The target is a SET domain-containing protein from Actinomycetes.

Target sequence: MQSDTLTPLHDLSYGNGVAAAYDVAAGQVVTDLGACIEADAPSIYTIDVGGRHIDGPRVRHLNHSCDPNTRVDTVRLQVVALRPIAAGEELTFFYPSTEWEMVGPFACLCGADRCIGTVSGARDLPPAVLERYALNPHIADLLAGRAGSGR

Starting minibinder: QRPELSEEQYERAYELIELFRERVREARESGFDIDGFIAMLRPAGGGYARVRIRILSGDGVFEAEFEVNPDEESLEELADEMSRRFREFLRRR

The two are predicted to dock like this:
Amino acid sequence: MQSDTLTPLHDLSYGNGVAAAYDVAAGQVVTDLGACIEADAPSIYTIDVGGRHIDGPRVRHLNHSCDPNTRVDTVRLQVVALRPIAAGEELTFFYPSTEWEMVGPFACLCGADRCIGTVSGARDLPPAVLERYALNPHIADLLAGRAGSGR
Amino acid sequence: QRPELSEEQYERAYELIELFRERVREARESGFDIDGFIAMLRPAGGGYARVRIRILSGDGVFEAEFEVNPDEESLEELADEMSRRFREFLRRR
């Protein structure tokens, strides 16, 4: 099974989640991506890792936040802390940082001051919003194609 | 849509990956620079599973793909084979 770096969270107001099992410093790797199922197409459970859609016990319960405490790095295959994270604190990342177009857009419940309102992927977000986040290269490439082609 | 494996077949494939992941962890504990790990599992037809592995070590990437029958093959022997290929990659680093 997966590493003991994560603790399942149940009964959150918005469903399931995962928390850090140990205190993690800013910039520290929280976990690798581990064993996943590779899906033929995106779903509400997948993360886009460089054009491949993966679904696994470690990743499917990472929830979205517009003020996340982690980033998913699809090149280095890691979840990395953006700030200090206490053991037991829920791990979140910014879904548009990996997802161009989402199968299941939803109204965001993260509560952040700069909440984007609707989580639907990077395609529908203005550059001013996207500039706030560390985006994975496949998203950055797609954005560059959007701007460069007038698409 | 992809062909499905049975729940038991997925469990055995996860067991194989965990056996291999433990050997990668041992390498990191012995001092090798191991950064990222993913094992991507999908059905390959006929009861076979395809396991695609990527492991980052420094600026190098170990990539391997295996097609395995989770019902018919020794998971320990498969993990040993995967580990031998990974150790060969580490020696080149």

All the structures and outcomes here come from computer prediction, and none from measurement.

What happens when the binder takes R21V, F37Y and L56Y together? Its Arg21, on the first helix, forms a salt bridge with target Asp32 while lying near the like-charged Arg58. Its Phe37, on the first strand, rests on target Asp32 and Gly34, and its Leu56, on the second, leans on Arg76. This candidate is predicted to diminish binding sharply and has no reliable placement on the target. A lost charge pair or added bulk could be responsible. The starting design remains the reference.

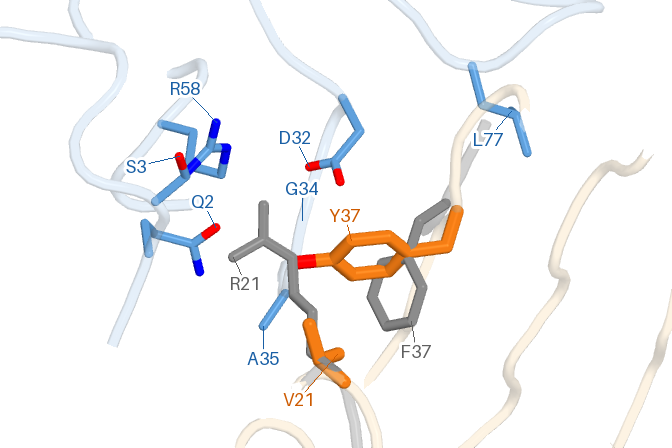
F37Y and R21V, overlaid on the earlier pose near target Asp32, Gly34 and Arg58, with old side chains gray, new ones orange and target residues blue. In every panel, a dashed line is a polar contact in that particular model; the discussion ignores those that don't recur across predictions.

How do R2F, R21H and L41N fare? Binder Arg2, in a loop, grazes target Asp40, Arg21 pairs with Asp32, and Leu41, on the first strand, makes backbone hydrogen bonds to Cys36 and Glu38. The set is computed to be unfavorable. Binder Phe2 settles on target Ile37 and Asn41 keeps the backbone bonds, but His21 only brushes the surface. Binder Arg28 takes over the bridge to Asp32, which may be incomplete compensation.

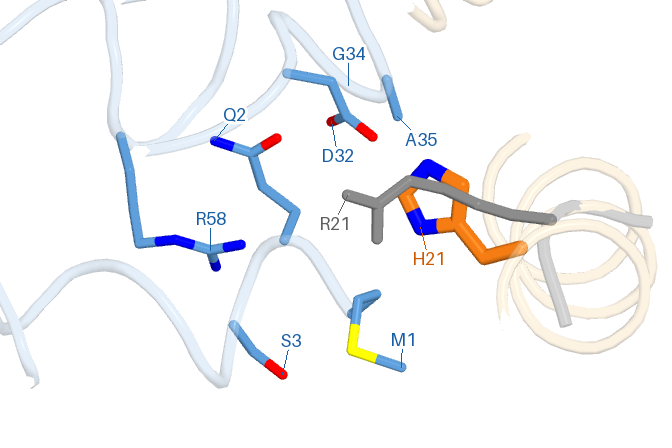
R21H near target Met1, Asp32 and Arg58.

What about D35E with F37L? On the binder's first strand, Asp35 bridges to target Arg76, while Phe37 covers Asp32 and Gly34 and bonds through its backbone to Leu33 and Gly34. The pair is predicted to be very harmful, leaving no trustworthy bound arrangement. Glutamate preserves the charge, so losing the ring is the likelier cause, though this candidate cannot separate the two.

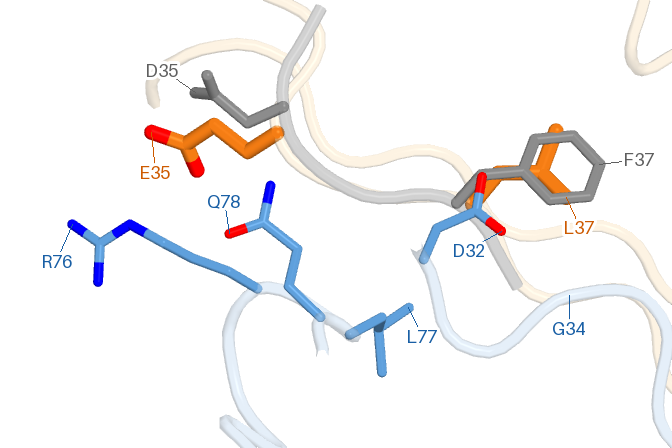
F37L and D35E beside target Asp32, Gly34 and Arg76.

What do E18D and G36S do? Binder Glu18, on the first helix, skims target Met1 and Gln2, and Gly36, on the first strand, lightly meets Arg76, Leu77 and Gln78. Predicted binding is greatly diminished, and the complex becomes uncertain. Such faint contacts explain little. Serine may crowd a spot suited to glycine, or aspartate may weaken the helix.

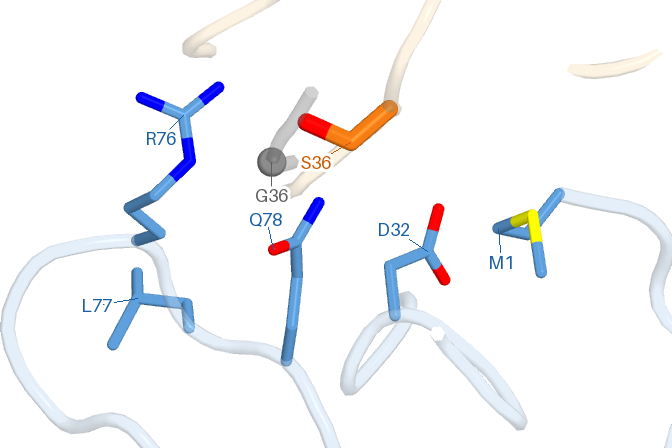
G36S near target Arg76, Leu77 and Gln78.

How does the binder respond to Q1E, E18A and R42H? Its Gln1 has no lasting contact, Glu18 hardly reaches the target, and Arg42, on the first strand, forms salt bridges with target Glu38 and Asp40. The combination is computed to be strongly unfavorable, with no dependable docking. Histidine is shorter than arginine and mostly neutral, so it probably serves these acids poorly, although the other mutations may contribute.

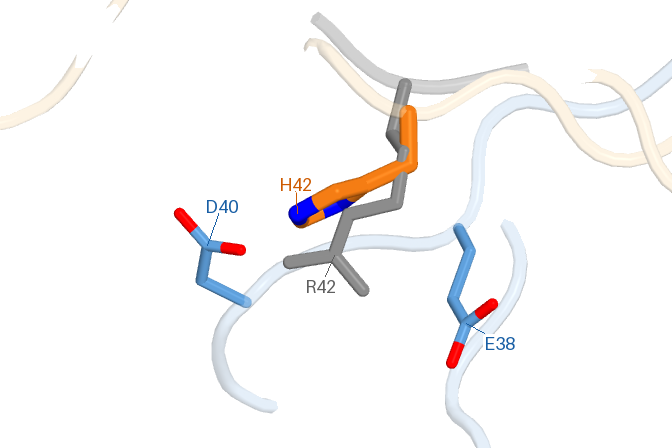
R42H with target Glu38 and Asp40.

What follows from Y14F, F37Y and R52M? Binder Tyr14, on the first helix, lies against target Ala35 and Pro57, and Phe37 against Asp32 and Gly34. The binder's Arg52, on the second strand, bridges to Glu38 and presses against the target's own Arg52. These mutations are predicted to do great harm, and the binder's position is unresolved. Methionine cannot make that bridge, and F37Y has now appeared in two heavy losses, but neither is isolated.

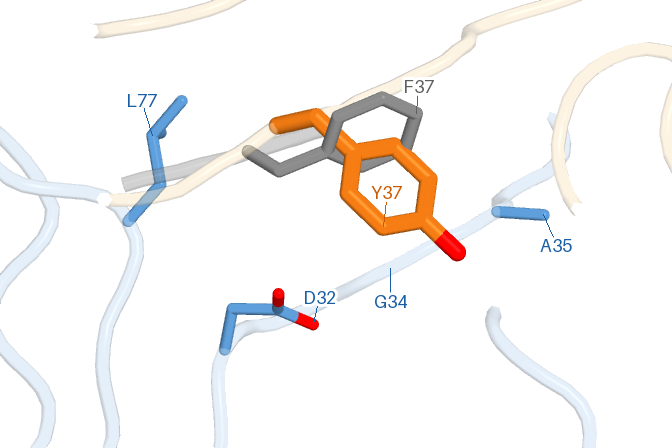
F37Y near target Asp32, Gly34 and Leu77.

What does G36W do alone? Binder Gly36 sits at the fringe of target Arg76, Leu77 and Gln78. The mutation is predicted to diminish binding severely, and no convincing complex emerges. Together with the serine candidate, this suggests that the position lacks room for a side chain or needs glycine's backbone flexibility.

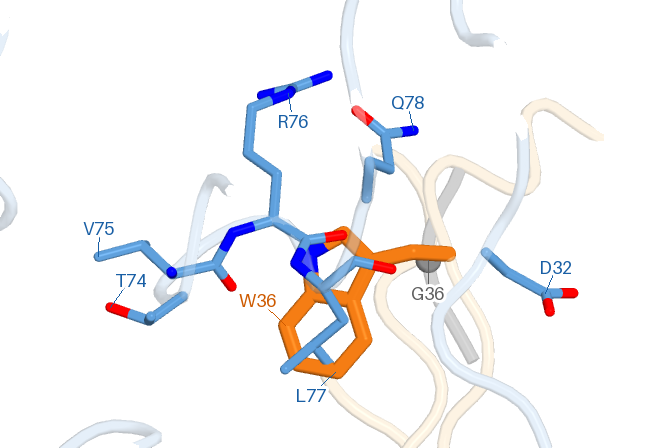
G36W, overlaid on the earlier pose beside target Arg76, Leu77 and Gln78.

And F37A by itself? The ring of binder Phe37 lies over target Asp32 and Gly34. Removing it is computed to be highly unfavorable and leaves the binding mode in doubt. Alanine can still offer backbone hydrogen bonds, so the side chain itself appears to matter, perhaps as a flat cover for the backbone exposed at Gly34.

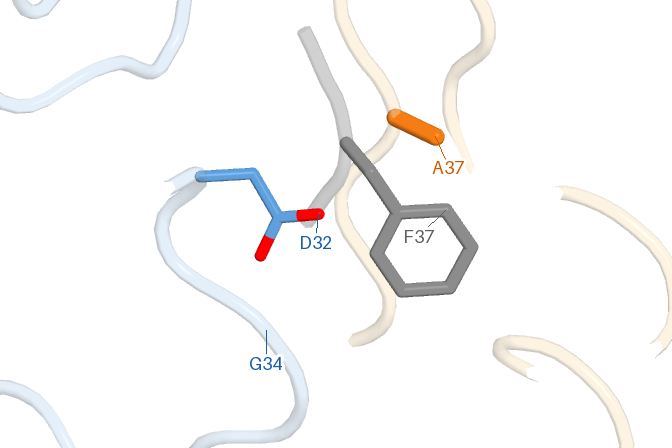
F37A, overlaid on the earlier pose at target Asp32 and Gly34.

What is the effect of Y10F? Binder Tyr10, on the first helix, leans on target Ile37. Dropping its hydroxyl is predicted to be harmful. Phe10 still meets Ile37, and binder Leu56 gains contact with target Leu77, so the contacts do not account for the decline.

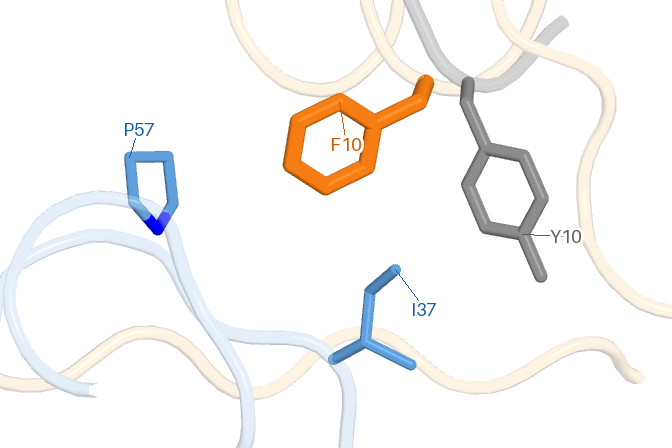
Y10F beside target Ile37 and Pro57.

How does M40W turn out? Binder Met40, on the first strand, nestles against target Arg52 and Ile54. Predicted binding is much diminished, with no credible fit between the chains. A flexible methionine can probably adapt to this surface in a way that a broad, rigid indole cannot.

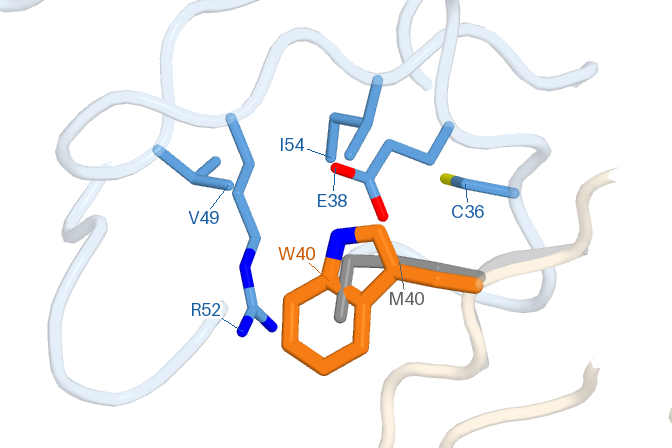
M40W among target Val49, Arg52 and Ile54.

What comes of E4R with D35E? Binder Glu4, in a loop, has no persistent partner, and Asp35 pairs with target Arg76. The two are predicted to boost binding, and this candidate becomes the reference. Arg4 makes no stable contact either, while Glu35 keeps the bridge. Binder Arg2 now pairs with target Asp40, and binder Leu56 reaches Leu77. Glutamate's longer reach or the loop's more positive charge could be at work. The result also points toward F37L as the trouble in the earlier D35E candidate.

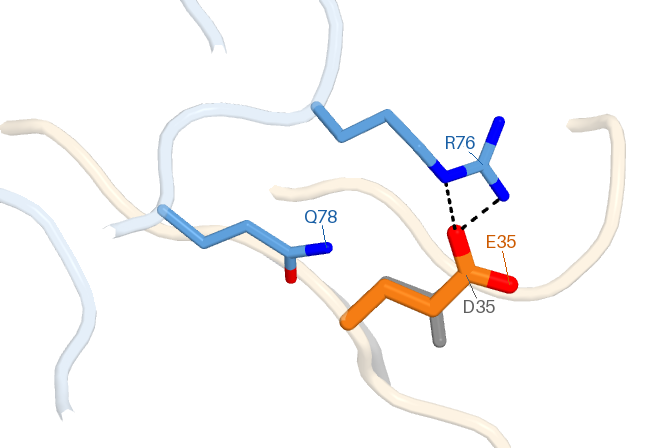
D35E with target Arg76 and Gln78.

What does L56V change? In the new reference, binder Leu56 touches target Arg76 and Leu77. The mutation is computed to be favorable and is carried forward. Val56 keeps both contacts, binder Phe37 gains a backbone hydrogen bond to target Leu77, and binder Leu41 meets Ile37. Valine is compact and well suited to strands, so it may let the binder seat more closely.

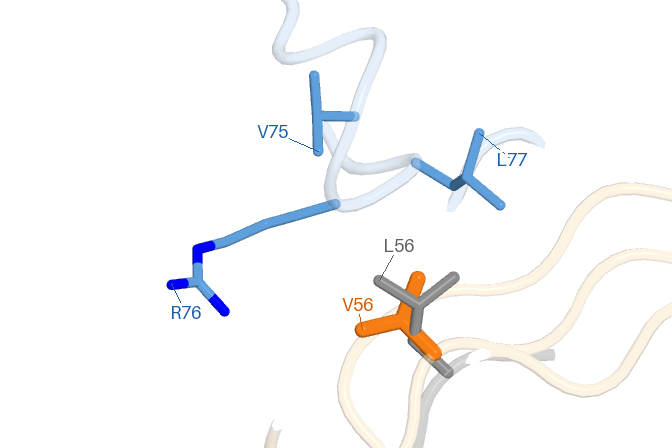
L56V near target Val75, Arg76 and Leu77.

How do E35I, G36R and R54K work together? Binder Glu35 bridges to target Arg76, Gly36 borders Arg76 through Gln78, and Arg54, on the second strand, glances off Thr74 and Leu77. The trio is predicted to be deeply harmful, and no firm placement is found. It removes an acid, puts a positive charge near target Arg76 and again replaces the glycine, any of which might disrupt the fit.

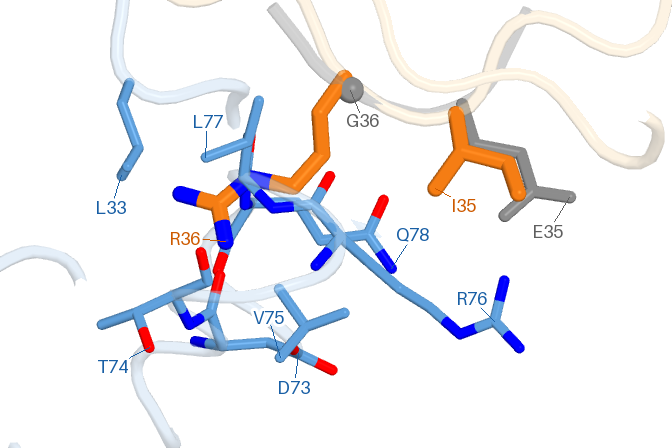
G36R and E35I, overlaid on the earlier pose near target Arg76, Leu77 and Gln78.

What about F37L, A39Y and R42K? Along the binder's first strand, Phe37 covers target Asp32 and Gly34, Ala39 makes backbone bonds to Gly34 and Cys36, and Arg42 bridges to Glu38 and Asp40. This candidate is computed to be unfavorable. Leu37 loses its contacts with Gly34, while Tyr39 keeps the backbone bonds and lies over Gly34 and Ala35. Lys42 bridges only to Asp40. Binder Ile17, Arg21 and Leu41 also lose their respective holds on target Ala35, Asp32 and Ile37, suggesting a looser interface overall.

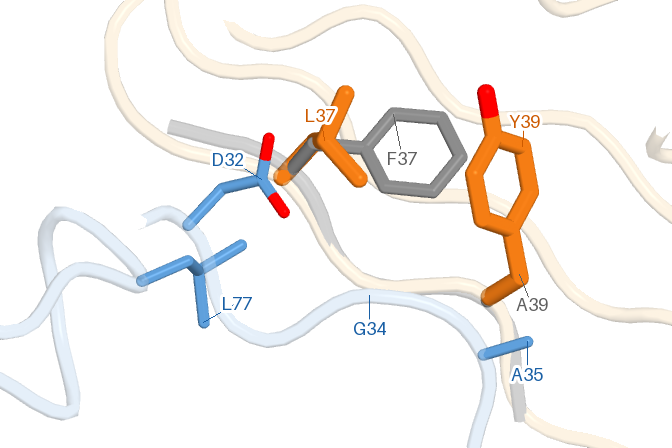
F37L and A39Y near target Asp32, Gly34 and Ala35.

What does F37L do on its own? Besides covering target Asp32 and Gly34, binder Phe37 bonds through its backbone to Leu33, Gly34 and Leu77. The swap is predicted to diminish binding greatly. Leu37 keeps all these contacts, although binder Arg42 moves near the like-charged target Arg52. The contacts say little about so large a drop, but leucine may cover the surface less well than a flat ring. The previous candidate's milder loss hints that Tyr39 or Lys42 partly compensated.

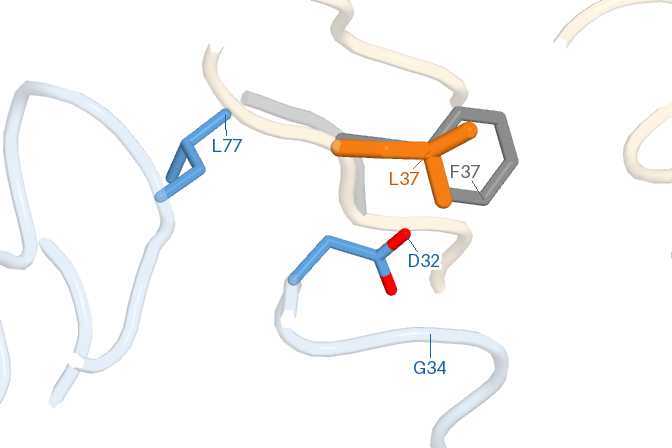
F37L beside target Asp32, Gly34 and Leu77.

What happens with I17V, R21Y and I38L? Binder Ile17, on the first helix, touches target Ala35, and Arg21 pairs with Asp32. Binder Ile38, on the first strand, sits among Leu33, Cys36, Val49, Ile54 and Leu77. The set is predicted to be helpful and becomes the reference. Val17 stays on Ala35, and Leu38 keeps every neighbor but Val49. Tyr21 rests on Met1 and Asp32 and hydrogen bonds to Asp32 and Arg58. Binder Arg28 picks up the bridge to Asp32, and Ala39 meets Ala35, while Leu41 leaves Ile37. Tyrosine may suit this mixed-charge patch by bonding to both acid and base, as the earlier valine and histidine were not seen to do, but no mutation here is isolated.

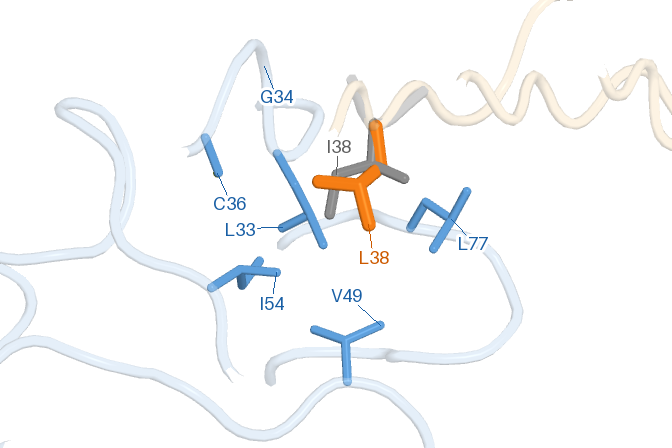
I38L among target Leu33, Cys36, Val49, Ile54 and Leu77.

Which design comes out best? It is this last reference, carrying E4R, I17V, R21Y, D35E, I38L and L56V. It is predicted to bind far better than the starting design, through a confidently modelled interface.

Final sequence: QRPRLSEEQYERAYELVELFYERVREARESGFDIEGFLAMLRPAGGGYARVRIRIVSGDGVFEAEFEVNPDEESLEELADEMSRRFREFLRRR

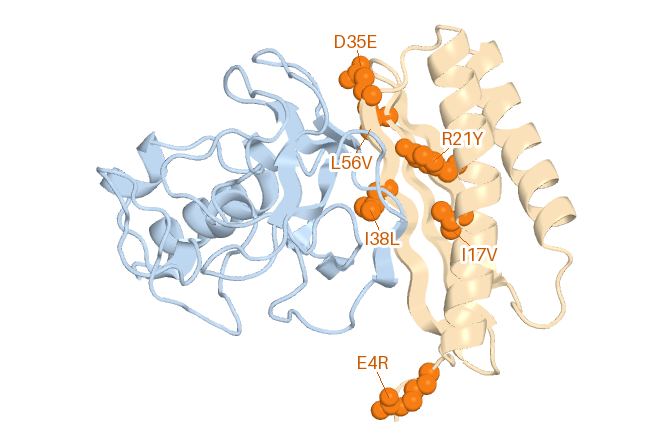
The final complex, with the target pale blue, the binder pale orange and side chains that differ from the start as orange spheres.

What does this target want from a binder? The predictions favor a strand whose positions 37, 39 and 41 pair with the target's backbone from Leu33 to Glu38. On it, they prefer glycine at 36, phenylalanine at 37, an aliphatic residue at 38 for the hydrophobic patch around target Leu33, Ile54 and Leu77, and flexible methionine at 40. Valine is preferred to leucine at 56.

Around this core, the best model places binder Glu35 against target Arg76, binder Arg42 and Arg52 against Glu38, Arg2 and Arg42 against Asp40, and Arg28 against Asp32. The helix supplies Tyr10 and Tyr14 over target Ile37, and Tyr21 bonding to Asp32 and Arg58. Most of these peripheral choices were never tested singly. The predictions argue most clearly against tryptophan at 36 or 40, shrinking Phe37 and removing the hydroxyl of Tyr10.